# Designing an antibody against a Nocardioides N-6 DNA methylase

A phenylalanine, set just after a pair of prolines, was the landmark of this site on the N-6 DNA methylase from Nocardioides. The binder facing it was an antibody Fv. All structures here were predicted, and all binding changes were computed from them rather than measured.

Target sequence: MADERERTEALATAYEDRLVAELPDERRTRGAFYTPPGLVDWILDRALTRGASRVLDPACGTGHFLVAAARRLGDVRAVHGSDLDPEAVRIARLRLQAEDPTVPAEEIAARVRVADGLTAWEGERFDAVVGNPPFLGQLKRRTAGQRGGL

Starting antibody: VH: QVQLVQSGAEVKKPGASVKVSCKASGYDIDDDPLNWVRQATGQGLEWMGGMLPPVDLEGYAQKFQGRVTMTTNTAISTAYMELSSLRSEDTAVYYCVRLRIGIVTEKFVEELGPWGQGTLVTVSS VL: QSVLTQPPSASGTPGQRVTISCSGSSSNIGRYGVSWYQQLPGTAPKLLIYSTIFRPSGVPDRFSGSKSGTSASLAIGGLQSEDEADYYCAASDIGSDEGAVFGGGTRLTVL

Modelled complex:
Amino acid sequence: MADERERTEALATAYEDRLVAELPDERRTRGAFYTPPGLVDWILDRALTRGASRVLDPACGTGHFLVAAARRLGDVRAVHGSDLDPEAVRIARLRLQAEDPTVPAEEIAARVRVADGLTAWEGERFDAVVGNPPFLGQLKRRTAGQRGGL
Amino acid sequence: QVQLVQSGAEVKKPGASVKVSCKASGYDIDDDPLNWVRQATGQGLEWMGGMLPPVDLEGYAQKFQGRVTMTTNTAISTAYMELSSLRSEDTAVYYCVRLRIGIVTEKFVEELGPWGQGTLVTVSS
Amino acid sequence: QSVLTQPPSASGTPGQRVTISCSGSSSNIGRYGVSWYQQLPGTAPKLLIYSTIFRPSGVPDRFSGSKSGTSASLAIGGLQSEDEADYYCAASDIGSDEGAVFGGGTRLTVL
Repeated sequence: MADERERTEALATAYEDRLVAELPDERRTRGAFYTPPGLVDWILDRALTRGASRVLDPACGTGHFLVAAARRLGDVRAVHGSDLDPEAVRIARLRLQAEDPTVPAEEIAARVRVADGLTAWEGERFDAVVGNPPFLGQLKRRTAGQRGGL
Repeated sequence: QVQLVQSGAEVKKPGASVKVSCKASGYDIDDDPLNWVRQATGQGLEWMGGMLPPVDLEGYAQKFQGRVTMTTNTAISTAYMELSSLRSEDTAVYYCVRLRIGIVTEKFVEELGPWGQGTLVTVSS
Repeated sequence: QSVLTQPPSASGTPGQRVTISCSGSSSNIGRYGVSWYQQLPGTAPKLLIYSTIFRPSGVPDRFSGSKSGTSASLAIGGLQSEDEADYYCAASDIGSDEGAVFGGGTRLTVL
């Protein structure tokens, strides 16, 4: 259980490291540089209120916002997401499965889709839409040195 | 009641540096991202960079990368932007501006304001 | 030059309705909300519209915003002499390293 969370988070890190190492433009186009963990918490503190039961990240990447929101709500069924990159979605689904192994994989797959977030959720209503705000999301974490070898 | 007050006008020679201050009142300067935008005389607005110190985030527009540094001193509610290796084309009014992040109808909104009054930096030989 | 394109000037007479356009792309206006700023001579910009259609408190309802596809518009109804100013659109852009991209500005003259 704790090992599976750690393993699936390592998949997300490896995915992000690979995209950063490949191309800056590719990273931008595919949402390759996903939000730093501290920013996720900062945003969710502002975005989520007590009883939210249907939460969307329409550009979820490897699921940083989805996982954090599911933990705060205590319910992996409460979160929904989409991304155009099938590998990002696969990792997001695995991370949510690790949060609650009792939820059938098909319920997670129904909630986390390979799709264009602009159209995938038409006609559906959500209590909150979360994710990296586009202006704030252009900021990068300052670190001593840099992220090293990526 | 929220206010950003900037340091006064400066005259610099090419190759020098300038450090503009921006003092916040009416809110905690760490609560929202702070940004710097400049405007050359008779020209448009140009984003330079921004920061969110509590989560150690910063970003700079590509044309300023390597020449600009943004810092804060939370104890005195003051932000700073330092631009080095000044050129004549850096002559502009420099604004600090708050990026307010809010939730309206379940969606994030991002809005710039309030703006500081601006600081004229003149770079001439 | 500017990622977002605005006409450099616009004009109208008191009481008329004027629109100012802002053209972008699928990486900015087609994806994100648009904001509009008014800048009176010698002053800092002031927010008029955020998230394409919303007015902050204190902005008259004769200012309105809209967008269609990759283009946005600011409409100013009941034009007044104090509306003479520069107007800028802005949006985020997924394809750039910048926090915001601005239009080049439109100088509105009230005749």

H: and L: mark the antibody's heavy and light chains, and residues without a prefix belong to the target. Numbering is sequential along each chain.

At the start, that phenylalanine, F135, lay against H:W47, H:L99, H:L112 and L:A100, while H:E110 hydrogen-bonded to the backbone of F135 and L136. CDR-H2 covered L39 and W42 and reached K140 and R142. Each design was made from, and compared with, the best one so far, called the incumbent.

## Design 1: H:E106N/L:S92A

H:E106N in CDR-H3, together with L:S92A in CDR-L3, was predicted to strengthen binding, and this design became the incumbent.

H:E106 had rested against D127 and paired its backbone with that of V129. The shorter, neutral asparagine instead contacted L56 and F126 and hydrogen-bonded to the E124 backbone. L:A92 kept the serine's contact with P134. Removing a negative charge beside D127 may have helped, as may offering a nonpolar methyl group to the proline, but the effects could not be separated.

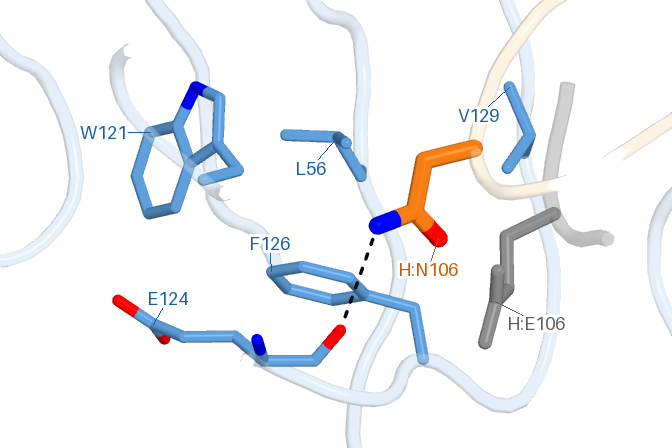
H:E106N near L56, E124 and F126, with the old binder overlaid on the new pose, the old side chain in gray, the new in orange and target residues in blue. Dashes in these pictures mark polar contacts in a single prediction; some don't hold up in repeat predictions, and the text doesn't count them.

## Design 2: H:V55F/H:N106M

Combining H:V55F in CDR-H2 with H:N106M gave a predicted loss, so the incumbent stayed.

The phenylalanine kept the valine's contacts with G38 and W42 and added L39. The methionine gave up L56, F126 and the hydrogen bond to E124, returning to the contacts of the original glutamate. Losing the asparagine's interactions may have outweighed the added surface, though the bulky ring could also have carried a cost.

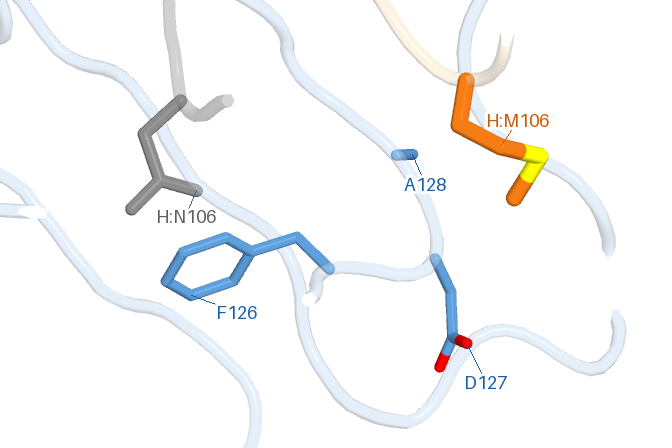
H:N106M beside F126, D127 and A128, with the old binder overlaid on the new pose.

## Design 3: H:D31Q/H:P54L

With H:D31Q in CDR-H1 and H:P54L in CDR-H2, the antibody came out behind in the prediction, and neither mutation was kept.

H:D31 had formed a salt bridge and a backbone hydrogen bond with R46. Neutral glutamine exchanged these for a backbone hydrogen bond with W42. H:P54 had made no consistent contact, and leucine only grazed W42 and R46, probably too little to repay the lost charge pair. H:N106 also let go of E124 and F126.

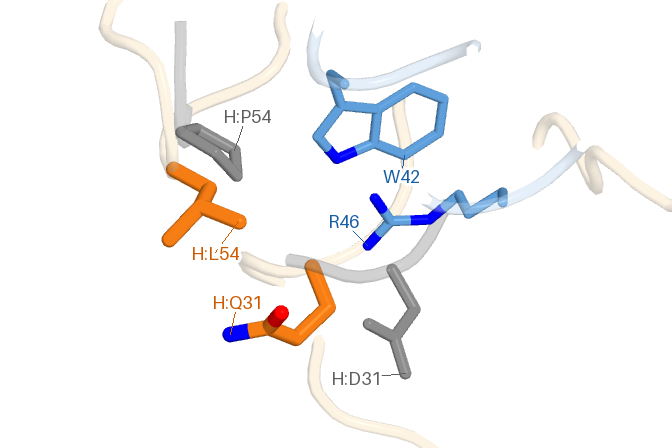
H:D31Q/H:P54L beside W42 and R46.

## Design 4: H:E58P/L:D97L

H:E58P in CDR-H2, paired with L:D97L in CDR-L3, was expected to hurt binding severely. The incumbent stood.

H:E58 had made a salt bridge with R142 and a backbone-to-backbone hydrogen bond with K140, whereas L:D97 had only brushed T29 and Q138. The variant could not be placed reliably, so its contacts were unknown. Proline, lacking both a charge and a backbone NH, was the likelier cause, but it was not tested alone.

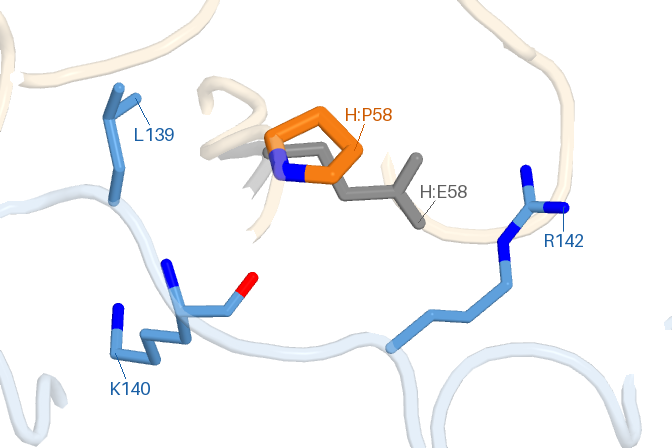
H:E58P near L139, K140 and R142, with the variant overlaid on the earlier design's pose.

## Design 5: H:F108L/H:E110D

The CDR-H3 pair H:F108L/H:E110D brought a predicted gain and was carried forward.

H:F108 had contacted I43, V129, V130, G131 and P133, and the smaller leucine settled against I43, A47 and P133. Aspartate, one methylene shorter than glutamate, lost contact with P134 but kept the hydrogen bonds to the F135 and L136 backbone, whose NH groups suited a carboxylate. Nearby, H:N106 left L56 and bonded to the backbone of F126 and V129. The smaller side chains may have seated the loop more comfortably, although neither could be credited individually.

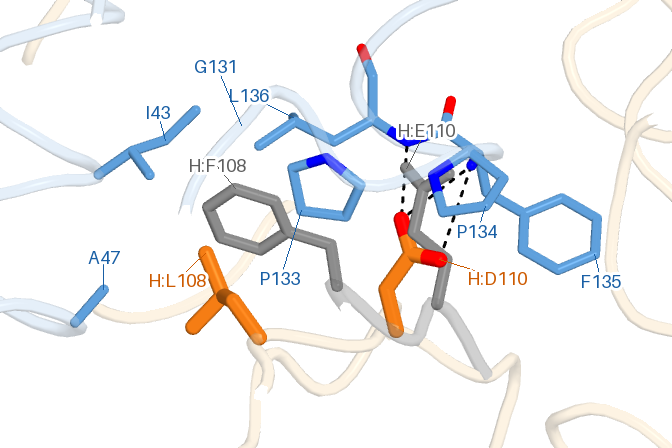
H:F108L/H:E110D among I43, A47, P133, F135 and L136, with the old binder overlaid on the new pose.

## Design 6: L:A91I

On its own, L:A91I in CDR-L3 was predicted to weaken binding, and it was dropped.

The alanine had lightly touched F135, and the isoleucine just reached P134. The antibody shifted on the target, pulling L:A92 off F135, although H:L112 now met that ring and H:I103 met A47. The movement suggested too little room for a larger, branched side chain.

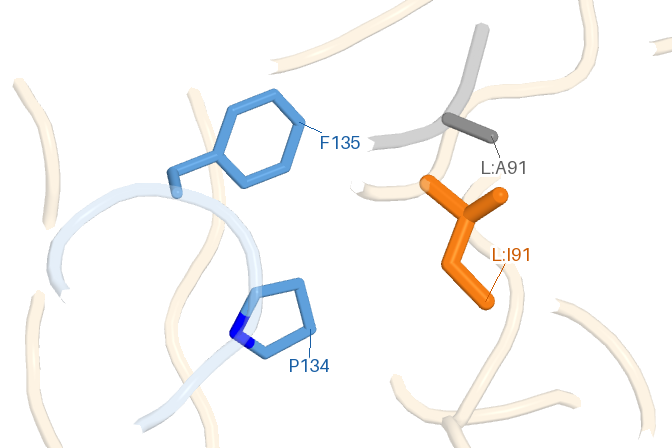
L:A91I beside P134 and F135.

## Design 7: H:D56E/H:L108I

H:D56E in CDR-H2 and H:L108I left predicted binding essentially unchanged, so the incumbent was retained.

H:D56 had lacked a stable partner, and the longer glutamate merely skimmed T143 and R147. Isoleucine preserved the leucine's contacts with I43, A47 and P133, as seemed reasonable for an isomer. Backbone hydrogen bonds appeared between H:I108 and V129 and between H:E58 and T143, without a clear net benefit.

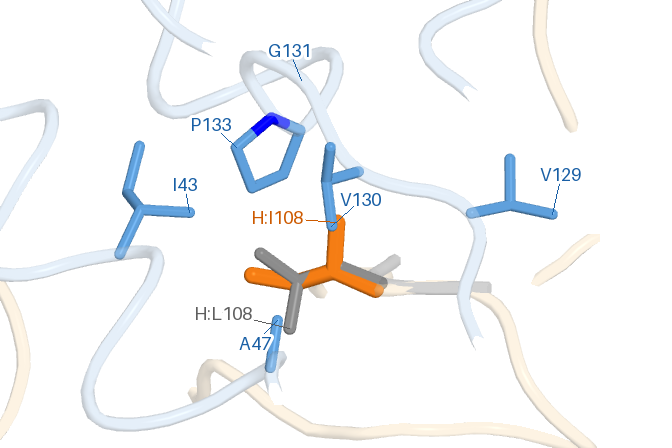
H:L108I among I43, A47, V129 and P133.

## Design 8: H:D110V/L:E98D

The antibody carrying H:D110V and the CDR-L3 mutation L:E98D was expected to be a weaker binder and was set aside.

Valine lay against P133, P134 and F135, but its side chain could not accept the aspartate's hydrogen bonds from the target backbone. The pose moved, and H:L108 lost I43 and A47. Because L:E98 and L:D98 made the same faint contact with Q138, the missing heavy-chain carboxylate was the more plausible explanation.

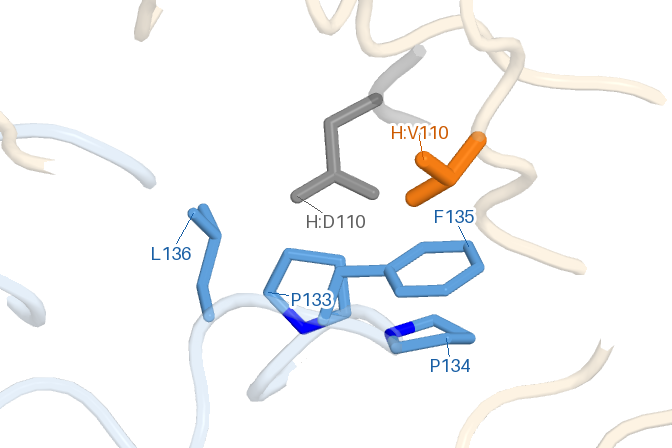
H:D110V beside P133, P134, F135 and L136.

## Design 9: H:L99W/H:D110I

H:L99W/H:D110I, both in CDR-H3, produced a predicted loss, leaving the incumbent in place.

Tryptophan contacted F135 and L136, just as leucine had. Isoleucine, like valine before it, added P134 but forfeited the hydrogen bonds to F135 and L136. Although each design included another mutation, the repeated pattern suggested that nonpolar contact could not replace those bonds.

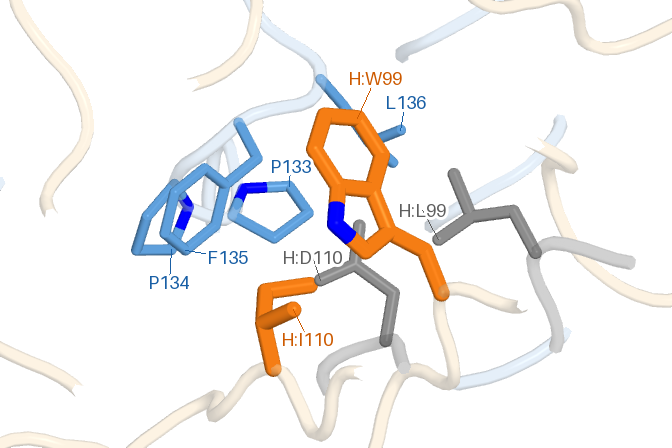
H:L99W/H:D110I beside P133, P134, F135 and L136.

## Design 10: H:L52D/H:N106M

H:L52D in CDR-H2, combined with H:N106M, came out far behind in the prediction and was discarded.

H:L52 had leaned on W42, and H:N106 had bonded to the backbone of F126 and V129. No trustworthy arrangement emerged for the variant. Burying a charge against W42 was probably costly, but methionine had also featured in an earlier predicted loss and may have contributed.

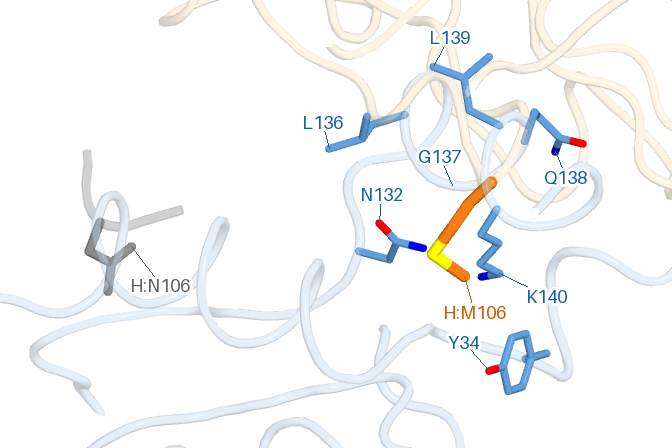
H:N106M with Y34, N132, L136 and Q138, the variant being overlaid on the earlier design's pose.

## Design 11: L:G95N

The single CDR-L3 mutation L:G95N was expected to help binding, and it joined the incumbent.

Glycine had grazed R28 and T29, and asparagine touched R27 just as lightly. Larger changes appeared in CDR-H3: H:I101 gained P133, H:K107 left V129, and H:N106 traded its hydrogen bonds for packing against L56 and F126. The local contacts did not explain the predicted gain.

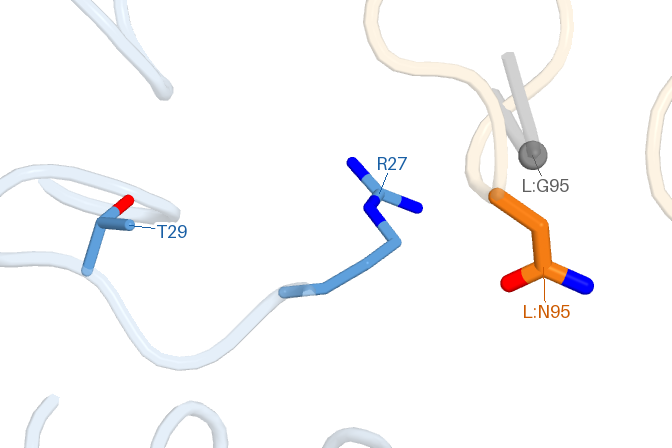
L:G95N near R27 and T29.

## Design 12: H:N106G/L:N95K

Together, H:N106G and L:N95K were predicted to weaken binding, so both asparagines stayed.

Having no side chain, glycine lost L56 and F126 and made only a backbone pairing with V129. Lysine found no lasting contact, perhaps because R27 carried the same charge, and L:A92 slipped away from F135 and Q138. Either mutation could have been responsible.

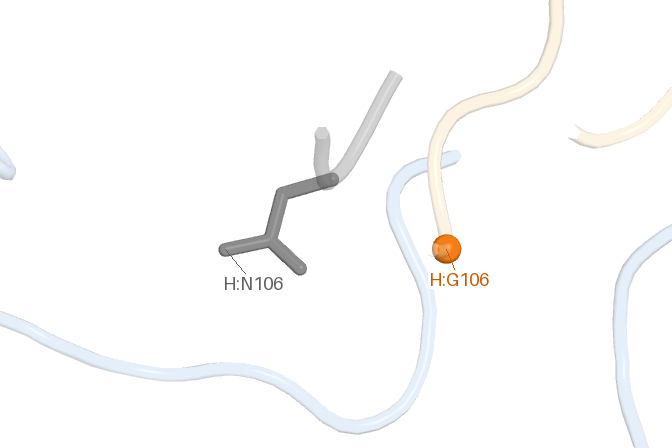
H:N106G with the old binder overlaid on the new pose and no target residue near enough to draw.

## Design 13: H:N106Y/L:A91I

For H:N106Y/L:A91I, the predicted loss was large, and the incumbent remained.

Despite its ring, tyrosine also exchanged L56 and F126 for backbone pairing with V129. L:I91 had no consistent target contact, and the antibody shifted, separating H:W47 from L139, H:I101 from P133 and H:L108 from V130. L:A91I alone had been less damaging, so the tyrosine may have added to the cost, although that comparison involved an earlier incumbent.

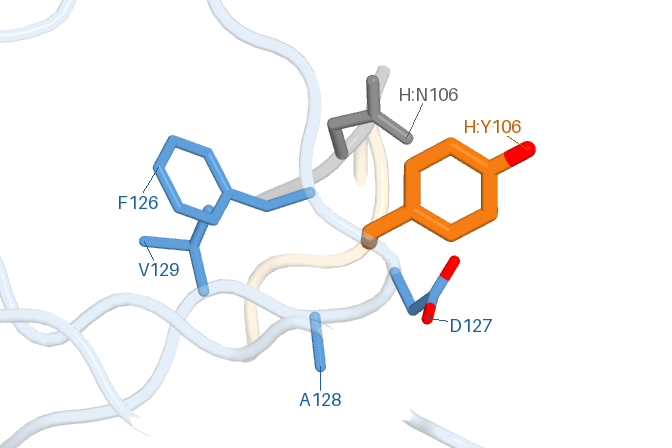
H:N106Y beside F126, D127 and V129, with the old binder overlaid on the new pose.

## Design 14: H:N106S/L:A91L

H:N106S/L:A91L was expected to make a weaker binder and was not adopted.

Serine hydrogen-bonded to the backbone of F126 and V129, as asparagine had in Design 5, but no longer packed against L56 or F126. L:L91 failed to engage the target, and the pose shifted with the same losses at H:W47, H:I101 and H:L108. Every enlargement of L:A91 had come with such a shift, which pointed to crowding.

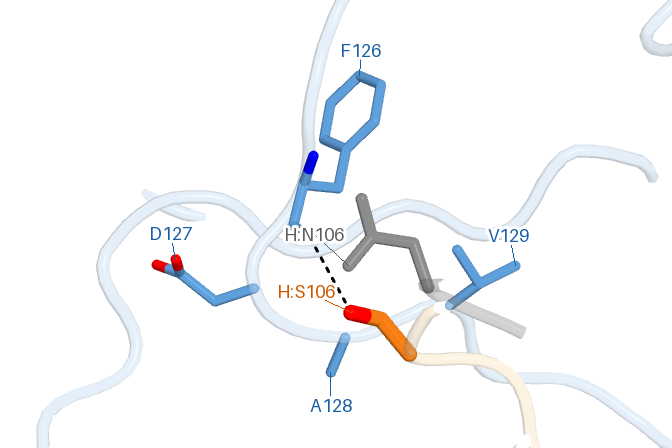
H:N106S beside F126, D127 and V129, with the old binder overlaid on the new pose.

## The final design

Design 11 was the best overall, carrying H:E106N/H:F108L/H:E110D/L:S92A/L:G95N. It was predicted to bind far more strongly than the starting antibody, with moderate confidence in the modelled interface.

Final antibody: VH: QVQLVQSGAEVKKPGASVKVSCKASGYDIDDDPLNWVRQATGQGLEWMGGMLPPVDLEGYAQKFQGRVTMTTNTAISTAYMELSSLRSEDTAVYYCVRLRIGIVTNKLVDELGPWGQGTLVTVSS VL: QSVLTQPPSASGTPGQRVTISCSGSSSNIGRYGVSWYQQLPGTAPKLLIYSTIFRPSGVPDRFSGSKSGTSASLAIGGLQSEDEADYYCAAADINSDEGAVFGGGTRLTVL

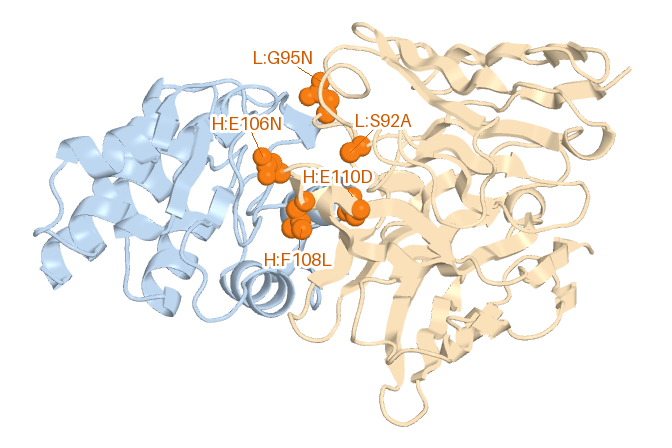
The final complex, with the target in pale blue, the antibody in pale orange and side chains that differ from the start as orange spheres.

## What the predictions favored

The predictions favored nonpolar cover for the target's exposed hydrophobic residues. H:L99, L:Y32, L:A92 and L:A100 surrounded P134, F135 and L136, while H:P33, H:L52, H:V55 and H:I101 gathered around W42. H:L57 and H:W47 met L139. An aliphatic side chain suited H:108 beside P133, with leucine and isoleucine appearing comparable.

Among polar residues, they favored a carboxylate at H:110 for the F135 and L136 backbone, and asparagine at H:106 and L:95. Acidic residues near arginines also seemed worth keeping: H:D31 had paired with R46 earlier, and H:D56 and H:E58 paired with R147 in the final model.

They disfavored enlarging L:A91, making H:110 hydrophobic, replacing H:N106, and placing aspartate at H:52 or proline at H:58. Only L:A91I and L:G95N were tested alone, so the other preferences remained inferences from paired mutations.